Side-chain replacements in a nanobody against UPF0235 protein DVB33_08995

Target, UPF0235 protein DVB33_08995 from a Verrucomicrobiota bacterium: MHDRKNHPSNDSSNGVTRPSLPPPAFITTQADGVTLAIKLQPRASKNEIGESLGCQLRVKVTAAPVDSAANEALLHLLAETLDHPRSKMELIRGHTARQKIVKIYGITAAAIAQRLVGE

Starting nanobody, numbered sequentially along the chain: QVQLVESGGGLVQAEGSLRLSCLVSGDSFGLYIPGWYRQAPGKQREFVARINIIGEIVYADSVRGRFTISKDNSKKTLYLQMGSLQPEDTAVYYCRLQNKKDYWGQGTQVTVSS

Predicted structure:
């Protein structure tokens, strides 16, 4: 990678654009937040965020996939991982399916990427 | 509240191997982005490797192909397998956990003799 760090020139305006990584494919920007495409892995040994795979984020939960408990475990885990209120999250698709869409209000795709991917 | 303890450092011959471990106590390990940094004498601390929450791994160019980062969330442990070590790898190696707060270990010395 030809990393042309911009710090030596200072020619730009005062804006520092870092990091300018494209959002992961499982995140879609909305006017008032984002949606996350989720692939649930149920009956796991513990609840945890897994790897991204294609356009979906794999999330492991201990509960069965058809249970509201699995949905709540998913939303709670996302809230903890992103340090964002559970009350700003809702499941908008896939209530009884392993493929789910979660809406998160009041957060940007960049903020989510920073929490999951880092610098 | 979160404590990081590195181990596995020491003296090793050039072309040798060493495995570092970082045991994490306290908060949930899986909510953080763990990584390794190092600081050679008289130099700034530099990035070595990290593995993010979604499993993507990044290496510094200077160690790519020689070092392997891994983690075990159930054991709350981060690892760095270092191979083909060179004198230039001599440094104090630090474990870092990154999220809303940064946590650093005290470091472990790695010395590579020629």
């Amino acid at each position: 990678m030809h990393d042309r760090k911009n710090h030596p020139s200072n020619d730009s305006s005062n804006g520092v654009t870092r990091p300018s990584l494209p959002p992961p494919a499982f995140i879609t920007t909305q006017a008032d937040g984002v949606t996350l495409a989720i692939k649930l892995q149920p009956r796991a040994s513990k609840n945890e965020i897994g790897e991204s795979l294609g356009c979906q984020l794999r999330v492991k939960v201990t509960a069965a996939p058809v249970d509201s408990a699995a949905n709540e475990a998913l939303l709670h885990l996302l809230a903890e991982t992103l340090d964002h209120p559970r009350s700003k999250m809702e499941l908008i698709r896939g209530h009884t399916a392993r493929q789910k869409i979660v809406k998160i209000y009041g957060i940007t795709a960049a903020a989510i990427a920073q929490r999951l991917v880092g610098e | 509240q979160v404590q990081l303890v590195e181990s596995g450092g020491g003296l090793v011959q050039a072309e040798g191997s060493l495995r570092l471990s970082c045991l994490v106590s306290g908060d949930s390990f899986g909510l953080y982005i763990p990584g390794w940094y190092r600081q050679a004498p008289g130099k700034q601390r530099e990035f070595v490797a990290r593995i993010n929450i979604i499993g993507e791994i990044v290496y510094a160019d200077s160690v790519r192909g020689r070092f392997t980062i891994s983690k075990d969330n159930s054991k709350k442990t981060l690892y760095l397998q270092m191979g083909s070590l060179q004198p230039e790898d001599t440094a104090v190696y630090y474990c870092r956990l990154q999220n809303k707060k940064d946590y650093w270990g005290q470091g472990t010395q790695v010395t590579v003799s020629s």

Every structure and binding effect described here was predicted by computation, not measured.

1. The first design carried p.Ile53Glu/p.Lys100Asp, and its predicted affinity was far worse than that of the starting nanobody. Ile53, in CDR2, had packed against target Ile49 and Leu116 and shared a main-chain hydrogen bond with Leu116. Lys100, in CDR3, had formed a salt bridge with target Asp83. The variant could not be placed reliably on the target. A carboxylate among hydrophobic side chains and another facing an aspartate were both plausible causes.

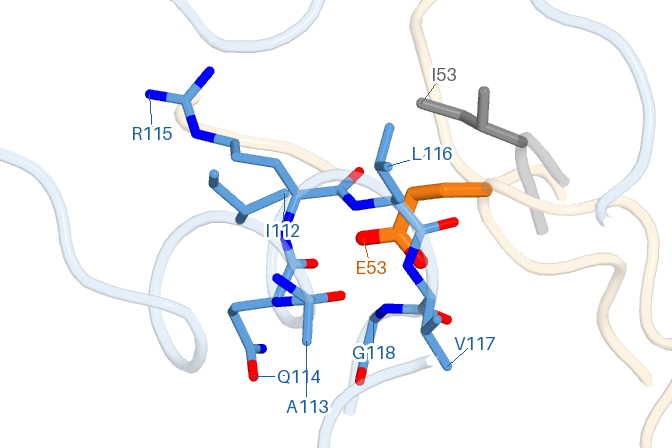
The p.Ile53Glu replacement overlaid on the earlier pose near target Leu116 and Val117, with the old side chain gray, the new one orange and target residues blue. Here and below, any dashes link polar atoms that lie close in one sampled model; some don't hold up in repeat predictions, and the text doesn't count them.

2. With p.Asn99Trp/p.Lys100Trp in place, predicted binding fell sharply. These CDR3 residues had supplied a hydrogen bond to target Arg115 and the salt bridge to Asp83. No dependable complex emerged. Two bulky indoles probably suited this charged patch poorly, although their separate effects were unknown.

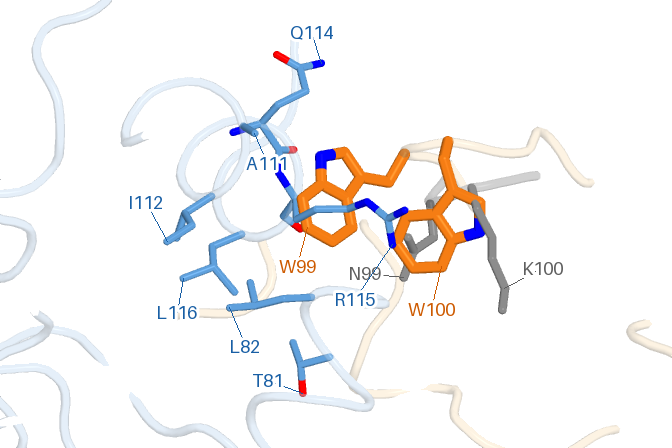
The p.Asn99Trp/p.Lys100Trp replacements overlaid on the earlier pose near target Thr81, Leu82 and Arg115.

3. With p.Ile33Tyr/p.Arg96Leu, the nanobody's modelled hold on the target loosened greatly. Ile33 in CDR1 had rested against target Val117, while Arg96 in CDR3 had paired with the target's terminal Glu119. The binding arrangement became uncertain. Tyrosine may have crowded Val117, and leucine could not have kept the salt bridge.

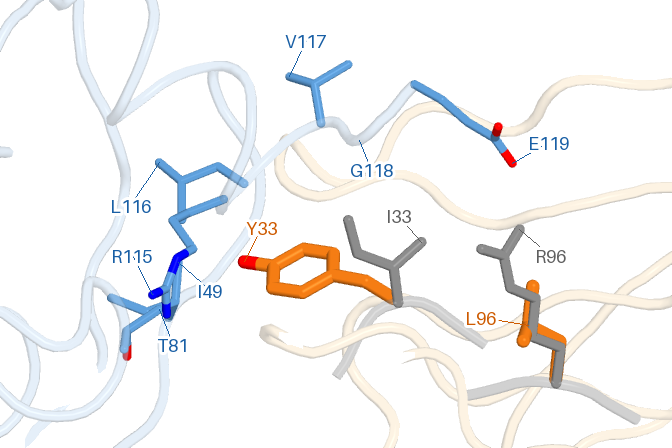
The p.Ile33Tyr/p.Arg96Leu replacements overlaid on the earlier pose near target Val117 and Glu119.

4. The p.Gly55Lys replacement probably improved binding, according to the prediction. In CDR2, Gly55 had only grazed target Glu51. Lysine packed against that residue and hydrogen-bonded to the backbone of Ile49, and its long, positive side chain seemed well matched to this acidic strand. As the nanobody shifted, its Arg50 gained a hydrogen bond to the target's Val117 backbone, while framework Asn73 lost one to target Glu48. This design became the running best.

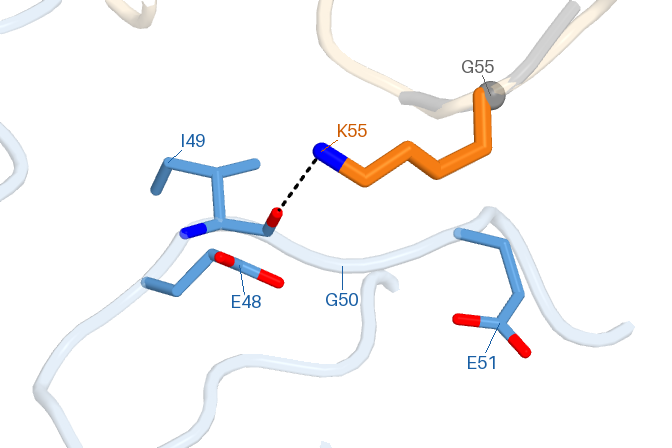
The p.Gly55Lys replacement beside target Glu48, Ile49 and Glu51.

5. Next came p.Ile54Tyr/p.Asp102Gln, for which computed affinity worsened greatly. Ile54 in CDR2 had sat in a hydrophobic cluster formed by target Phe26, Leu57, Leu116 and Val117, whereas Asp102 in CDR3 had made no lasting contact. The variant found no convincing position on the target. An oversized, partly polar ring in the cluster was the likelier cause, though it was not tested alone.

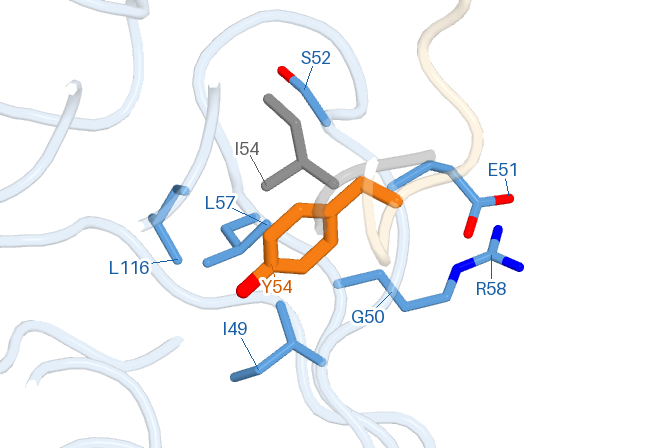
The p.Ile54Tyr replacement overlaid on the earlier pose near target Ile49, Leu57 and Leu116.

6. With p.Pro34Ala/p.Asp102Thr in place, predicted binding rose. Neither position 34 in CDR1 nor position 102 in CDR3 touched the target consistently, before or after, so their contacts did not explain the gain. The nanobody moved, restoring the hydrogen bond from its Asn73 to target Glu48 and losing the one from its Arg50 to the Val117 backbone. An indirect effect on loop shape was possible. Both replacements entered the running best.

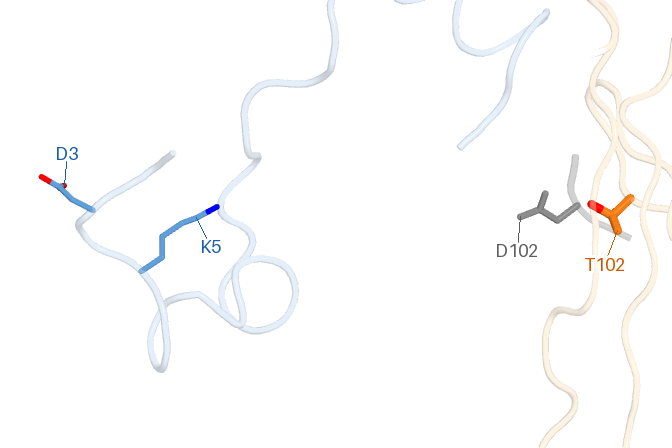
The p.Asp102Thr replacement, shown with target Asp3 and Lys5.

7. With p.Ile53Val/p.Ile54Leu, the predicted grip on the target loosened. The shorter Val53 kept target Ile49, Leu116 and the main-chain hydrogen bond, but missed Thr81, which Ile53 reached in the running best. Leu54 lost target Leu57. New CDR1 contacts, a hydrogen bond from Ser28 to target Glu80 and packing of Ile33 on Leu116, did not make up the difference. Side-chain shape appeared to matter even when hydrophobic character was conserved.

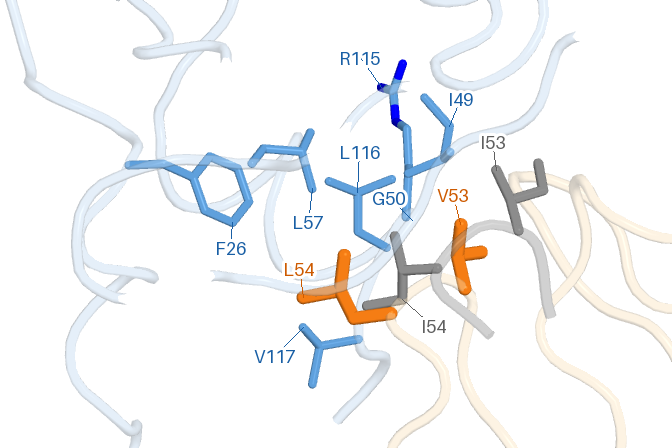
The p.Ile53Val/p.Ile54Leu replacements among target Phe26, Ile49, Leu57, Leu116 and Val117.

8. The reversion p.Lys55Gly was predicted to impair binding severely. In the running best, Lys55 had formed a salt bridge with target Glu48, besides its hydrogen bond to the Ile49 backbone and its packing on Glu51. Glycine retained none of these. This single replacement supported the inference that the lysine anchored CDR2 to the acidic strand.

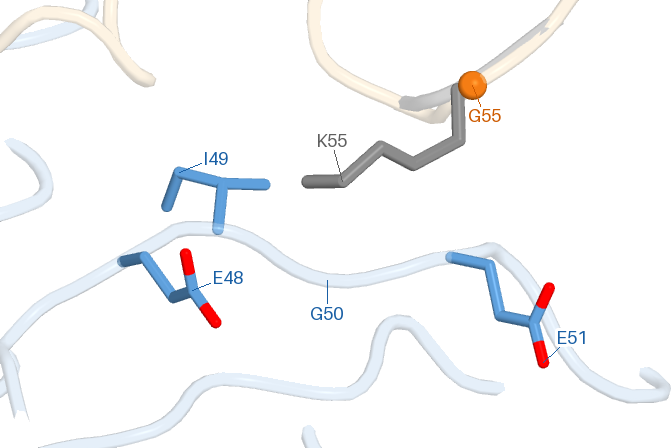
The p.Lys55Gly replacement beside target Glu48, Ile49 and Glu51.

9. For p.Asn99Gly, predicted affinity was roughly maintained. The early hydrogen bond from Asn99 to target Arg115 was no longer a steady feature of the running best, and glycine merely brushed that arginine. The side chain apparently had little left to contribute. The running best did not change.

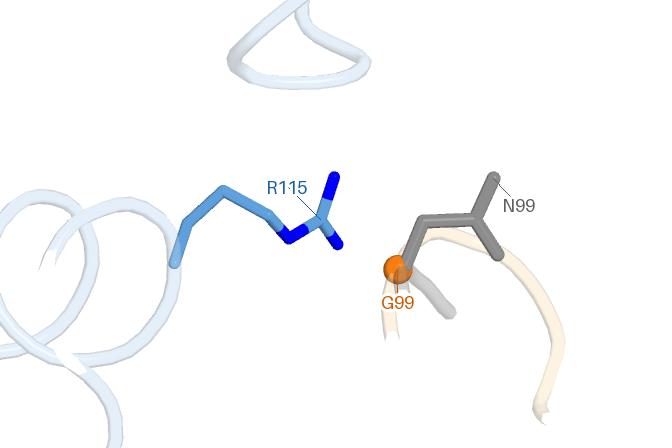
The p.Asn99Gly replacement near target Arg115.

10. With p.Ile53Phe/p.Lys55Gln in place, computed binding fell steeply. Ile53 had fitted against target Ile49, Thr81 and Leu116, and Lys55 had engaged Glu48, Ile49 and Glu51. No trustworthy arrangement was obtained for the variant. Phenylalanine may have been too broad for the space, while neutral glutamine could not form the salt bridge; either might have sufficed.

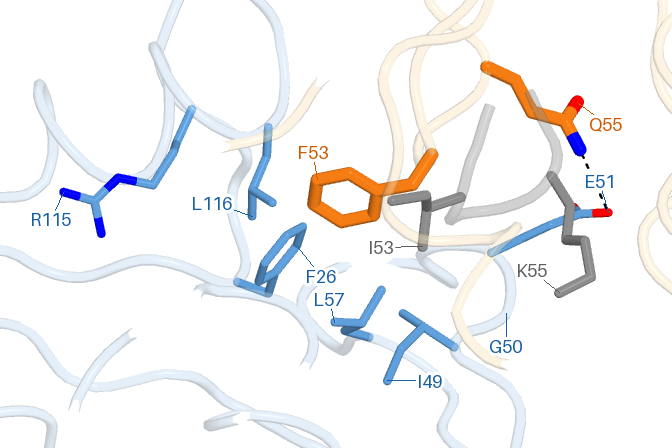
The p.Ile53Phe/p.Lys55Gln replacements near target Ile49, Glu51 and Leu116.

11. With p.Ile54Arg, the nanobody's expected hold weakened drastically. The packing of Ile54 against target Phe26, Leu57, Leu116 and Val117 gave way to a complex that could not be modelled with confidence. As the only replacement, arginine accounted for the loss, presumably because a long, charged side chain is costly to bury among nonpolar groups.

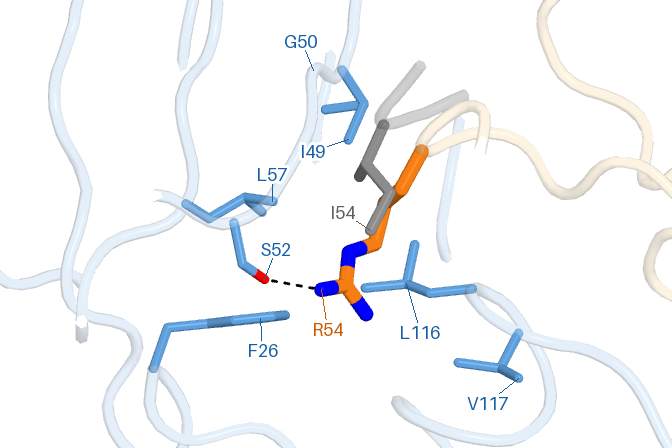
The p.Ile54Arg replacement near target Phe26, Leu57, Leu116 and Val117.

12. The pair p.Asn52Asp/p.Ile54Leu probably impaired binding, by a large predicted margin. Asn52 in CDR2 had packed on target Leu116 and Val117 and hydrogen-bonded to the Val117 backbone. Aspartate, which lacks the amide's hydrogen-bond donor, kept only the packing on Val117. Leu54 retained target Phe26 and Leu116 but lost Leu57 and Val117, while nanobody Ile33 picked up Leu116. Both replacements thinned the central contacts, so neither could be blamed alone.

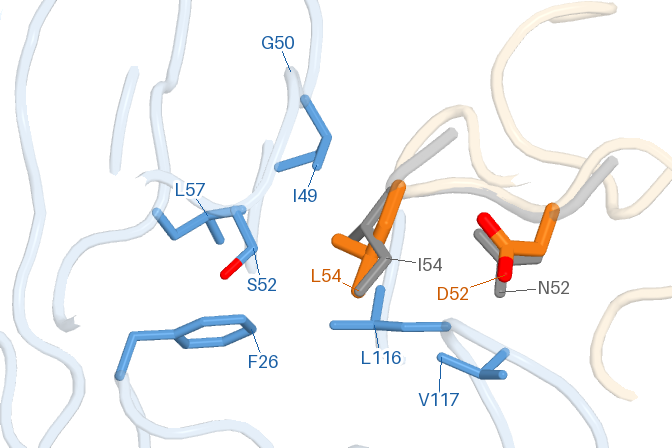
The p.Asn52Asp/p.Ile54Leu replacements near target Phe26, Leu57, Leu116 and Val117.

13. The next design carried p.Leu31Tyr/p.Ile54Val, and modelled affinity was much worse. Leu31 in CDR1 had lain against Glu80 and Thr81 on a target helix, and Ile54 had filled the hydrophobic cluster. The variant settled into no reliable position. Tyrosine may have crowded the helix, or valine, one carbon shorter than isoleucine, may have left the cluster underfilled.

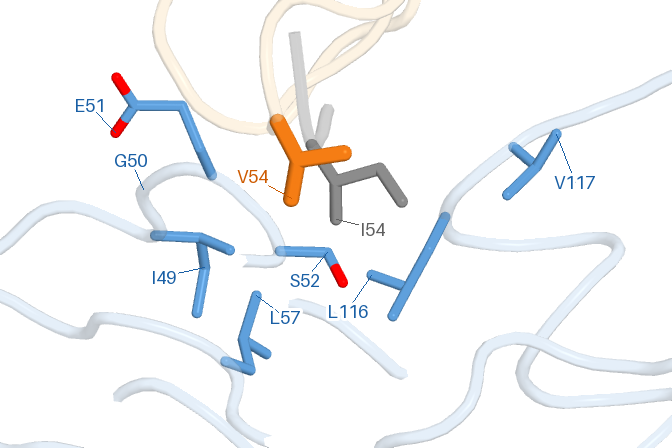
The p.Ile54Val replacement overlaid on the earlier pose near target Leu57, Leu116 and Val117.

14. With p.Ile53Met/p.Glu56Asp in place, predicted binding dropped a long way. Met53 kept target Thr81, Leu116 and the main-chain hydrogen bond, but lost Ile49. In the same loop, Asp56 gave up the faint contact that Glu56 had made with target Val117, and the nanobody shifted. Flexible, unbranched methionine may have filled the site less well than isoleucine, although the aspartate could also have contributed.

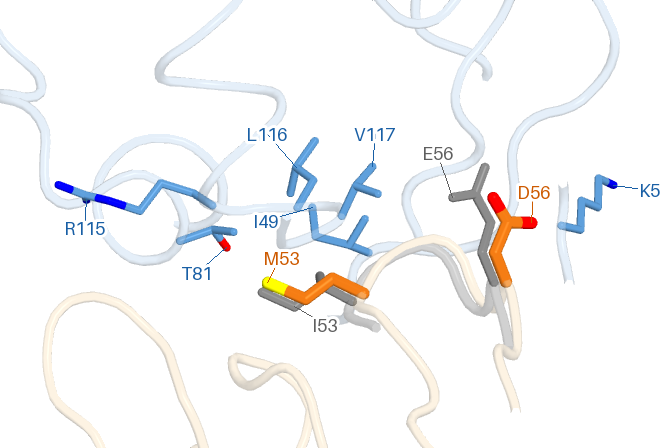
The p.Ile53Met/p.Glu56Asp replacements near target Ile49, Thr81, Leu116 and Val117.

15. With p.Asn52Ile, the computed hold on the target slackened greatly. Isoleucine still packed on target Val117, but lost Leu116 and the hydrogen bond to the Val117 backbone. The nanobody moved, and its Leu31 lost target Thr81, its Ile54 lost Val117, and its Lys55 lost the hydrogen bond to Ile49. Together with the aspartate variant, this suggested that the asparagine amide helped position the whole loop.

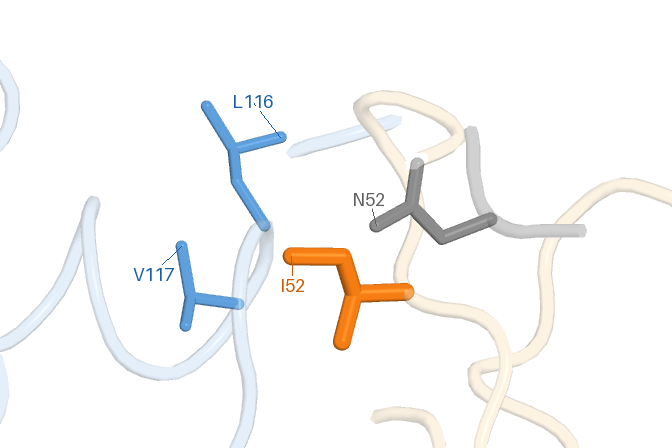
The p.Asn52Ile replacement beside target Leu116 and Val117.

16. The pair p.Glu56Gln/p.Asn99Gly was predicted to improve binding. Gln56 grazed target Val117 just as glutamate had, and Gly99 lightly touched Arg115, so the contacts offered little explanation. Because p.Asn99Gly alone had been about neutral in design 9, the gain pointed to the glutamine or to the combination. Removing a negative charge near a target surface bearing several glutamates may have eased repulsion. This design became the running best.

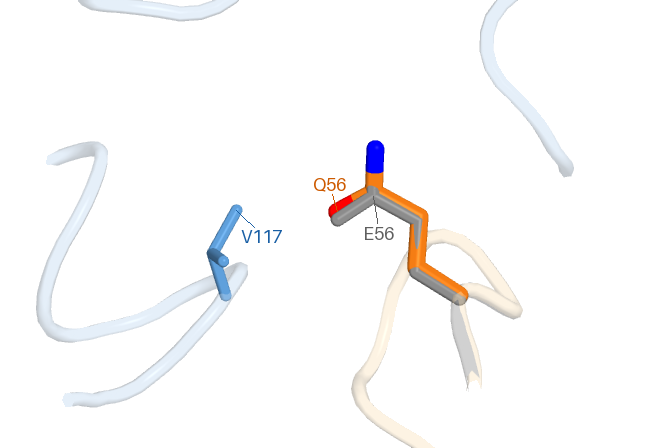
The p.Glu56Gln replacement near target Val117.

17. For p.Arg50Lys/p.Thr102Asp, computed affinity was essentially maintained. Arg50 in CDR2 had hydrogen-bonded to the backbone of target Glu119, whereas lysine only skimmed Val117, Gly118 and Glu119. Position 102 still made no lasting contact, and nanobody Ile33 regained its packing on Val117. Either the lost bond mattered little or other changes offset it. Neither replacement was carried forward.

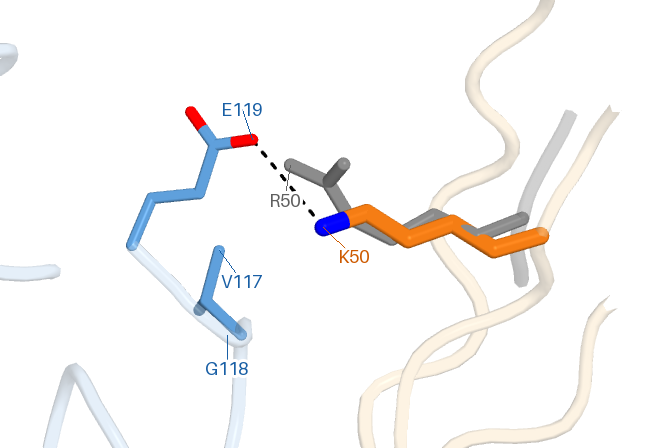
The p.Arg50Lys replacement near target Val117, Gly118 and Glu119.

18. With p.Arg50Thr in place, predicted binding stayed about level. Threonine gave up the hydrogen bond to target Glu119 and made only a glancing contact with target Arg18. The nanobody shifted, and its Ile33 again packed on Val117. Position 50 thus seemed to need neither a long side chain nor a positive charge. The running best kept its arginine.

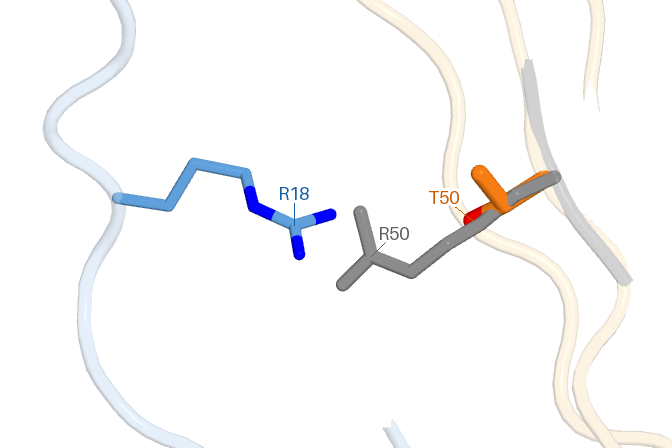
The p.Arg50Thr replacement near target Arg18, with the old binder overlaid on the new pose.

Design 16 was the best overall, with a confidently modelled interface and far better predicted binding than the start. It carried p.Pro34Ala/p.Gly55Lys/p.Glu56Gln/p.Asn99Gly/p.Asp102Thr.

Final sequence: QVQLVESGGGLVQAEGSLRLSCLVSGDSFGLYIAGWYRQAPGKQREFVARINIIKQIVYADSVRGRFTISKDNSKKTLYLQMGSLQPEDTAVYYCRLQGKKTYWGQGTQVTVSS

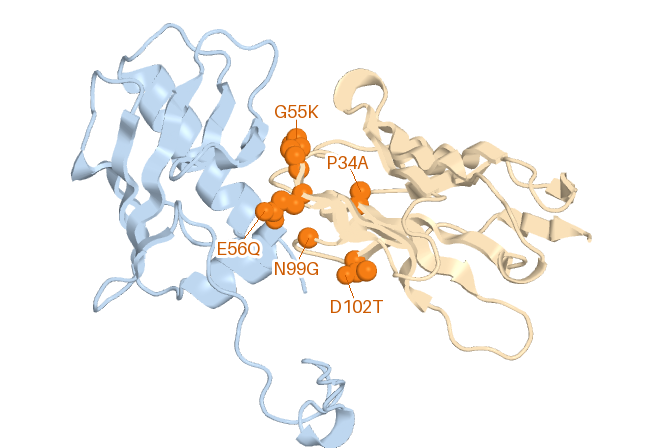
The final complex, with the target pale blue, the binder pale orange and side chains that differ from the start shown as orange spheres.

Against this target, the predictions favored an interface carried by nanobody positions 52 to 55 in CDR2. Position 52 called for asparagine, hydrogen-bonded to the target's Val117 backbone. Position 53 was best served by isoleucine against target Ile49, Thr81 and Leu116, and position 54 by isoleucine among Phe26, Leu57, Leu116 and Val117. Position 55 favored lysine, reaching the acidic strand at Glu48, Ile49 and Glu51. Around this core, nanobody Leu31 packed on target Glu80 and Thr81, Asn73 hydrogen-bonded to Lys46 and Glu48, and Lys100 paired with Asp83, though none of these three was varied alone. Neutral glutamine appeared to suit position 56, while positions 50 and 99 tolerated smaller residues.

The predictions argued against losing the amide at 52 or the lysine at 55, and against placing charged or aromatic side chains at 53 and 54. Every design that exchanged either isoleucine, even for a similar hydrophobic residue, was predicted to bind less well.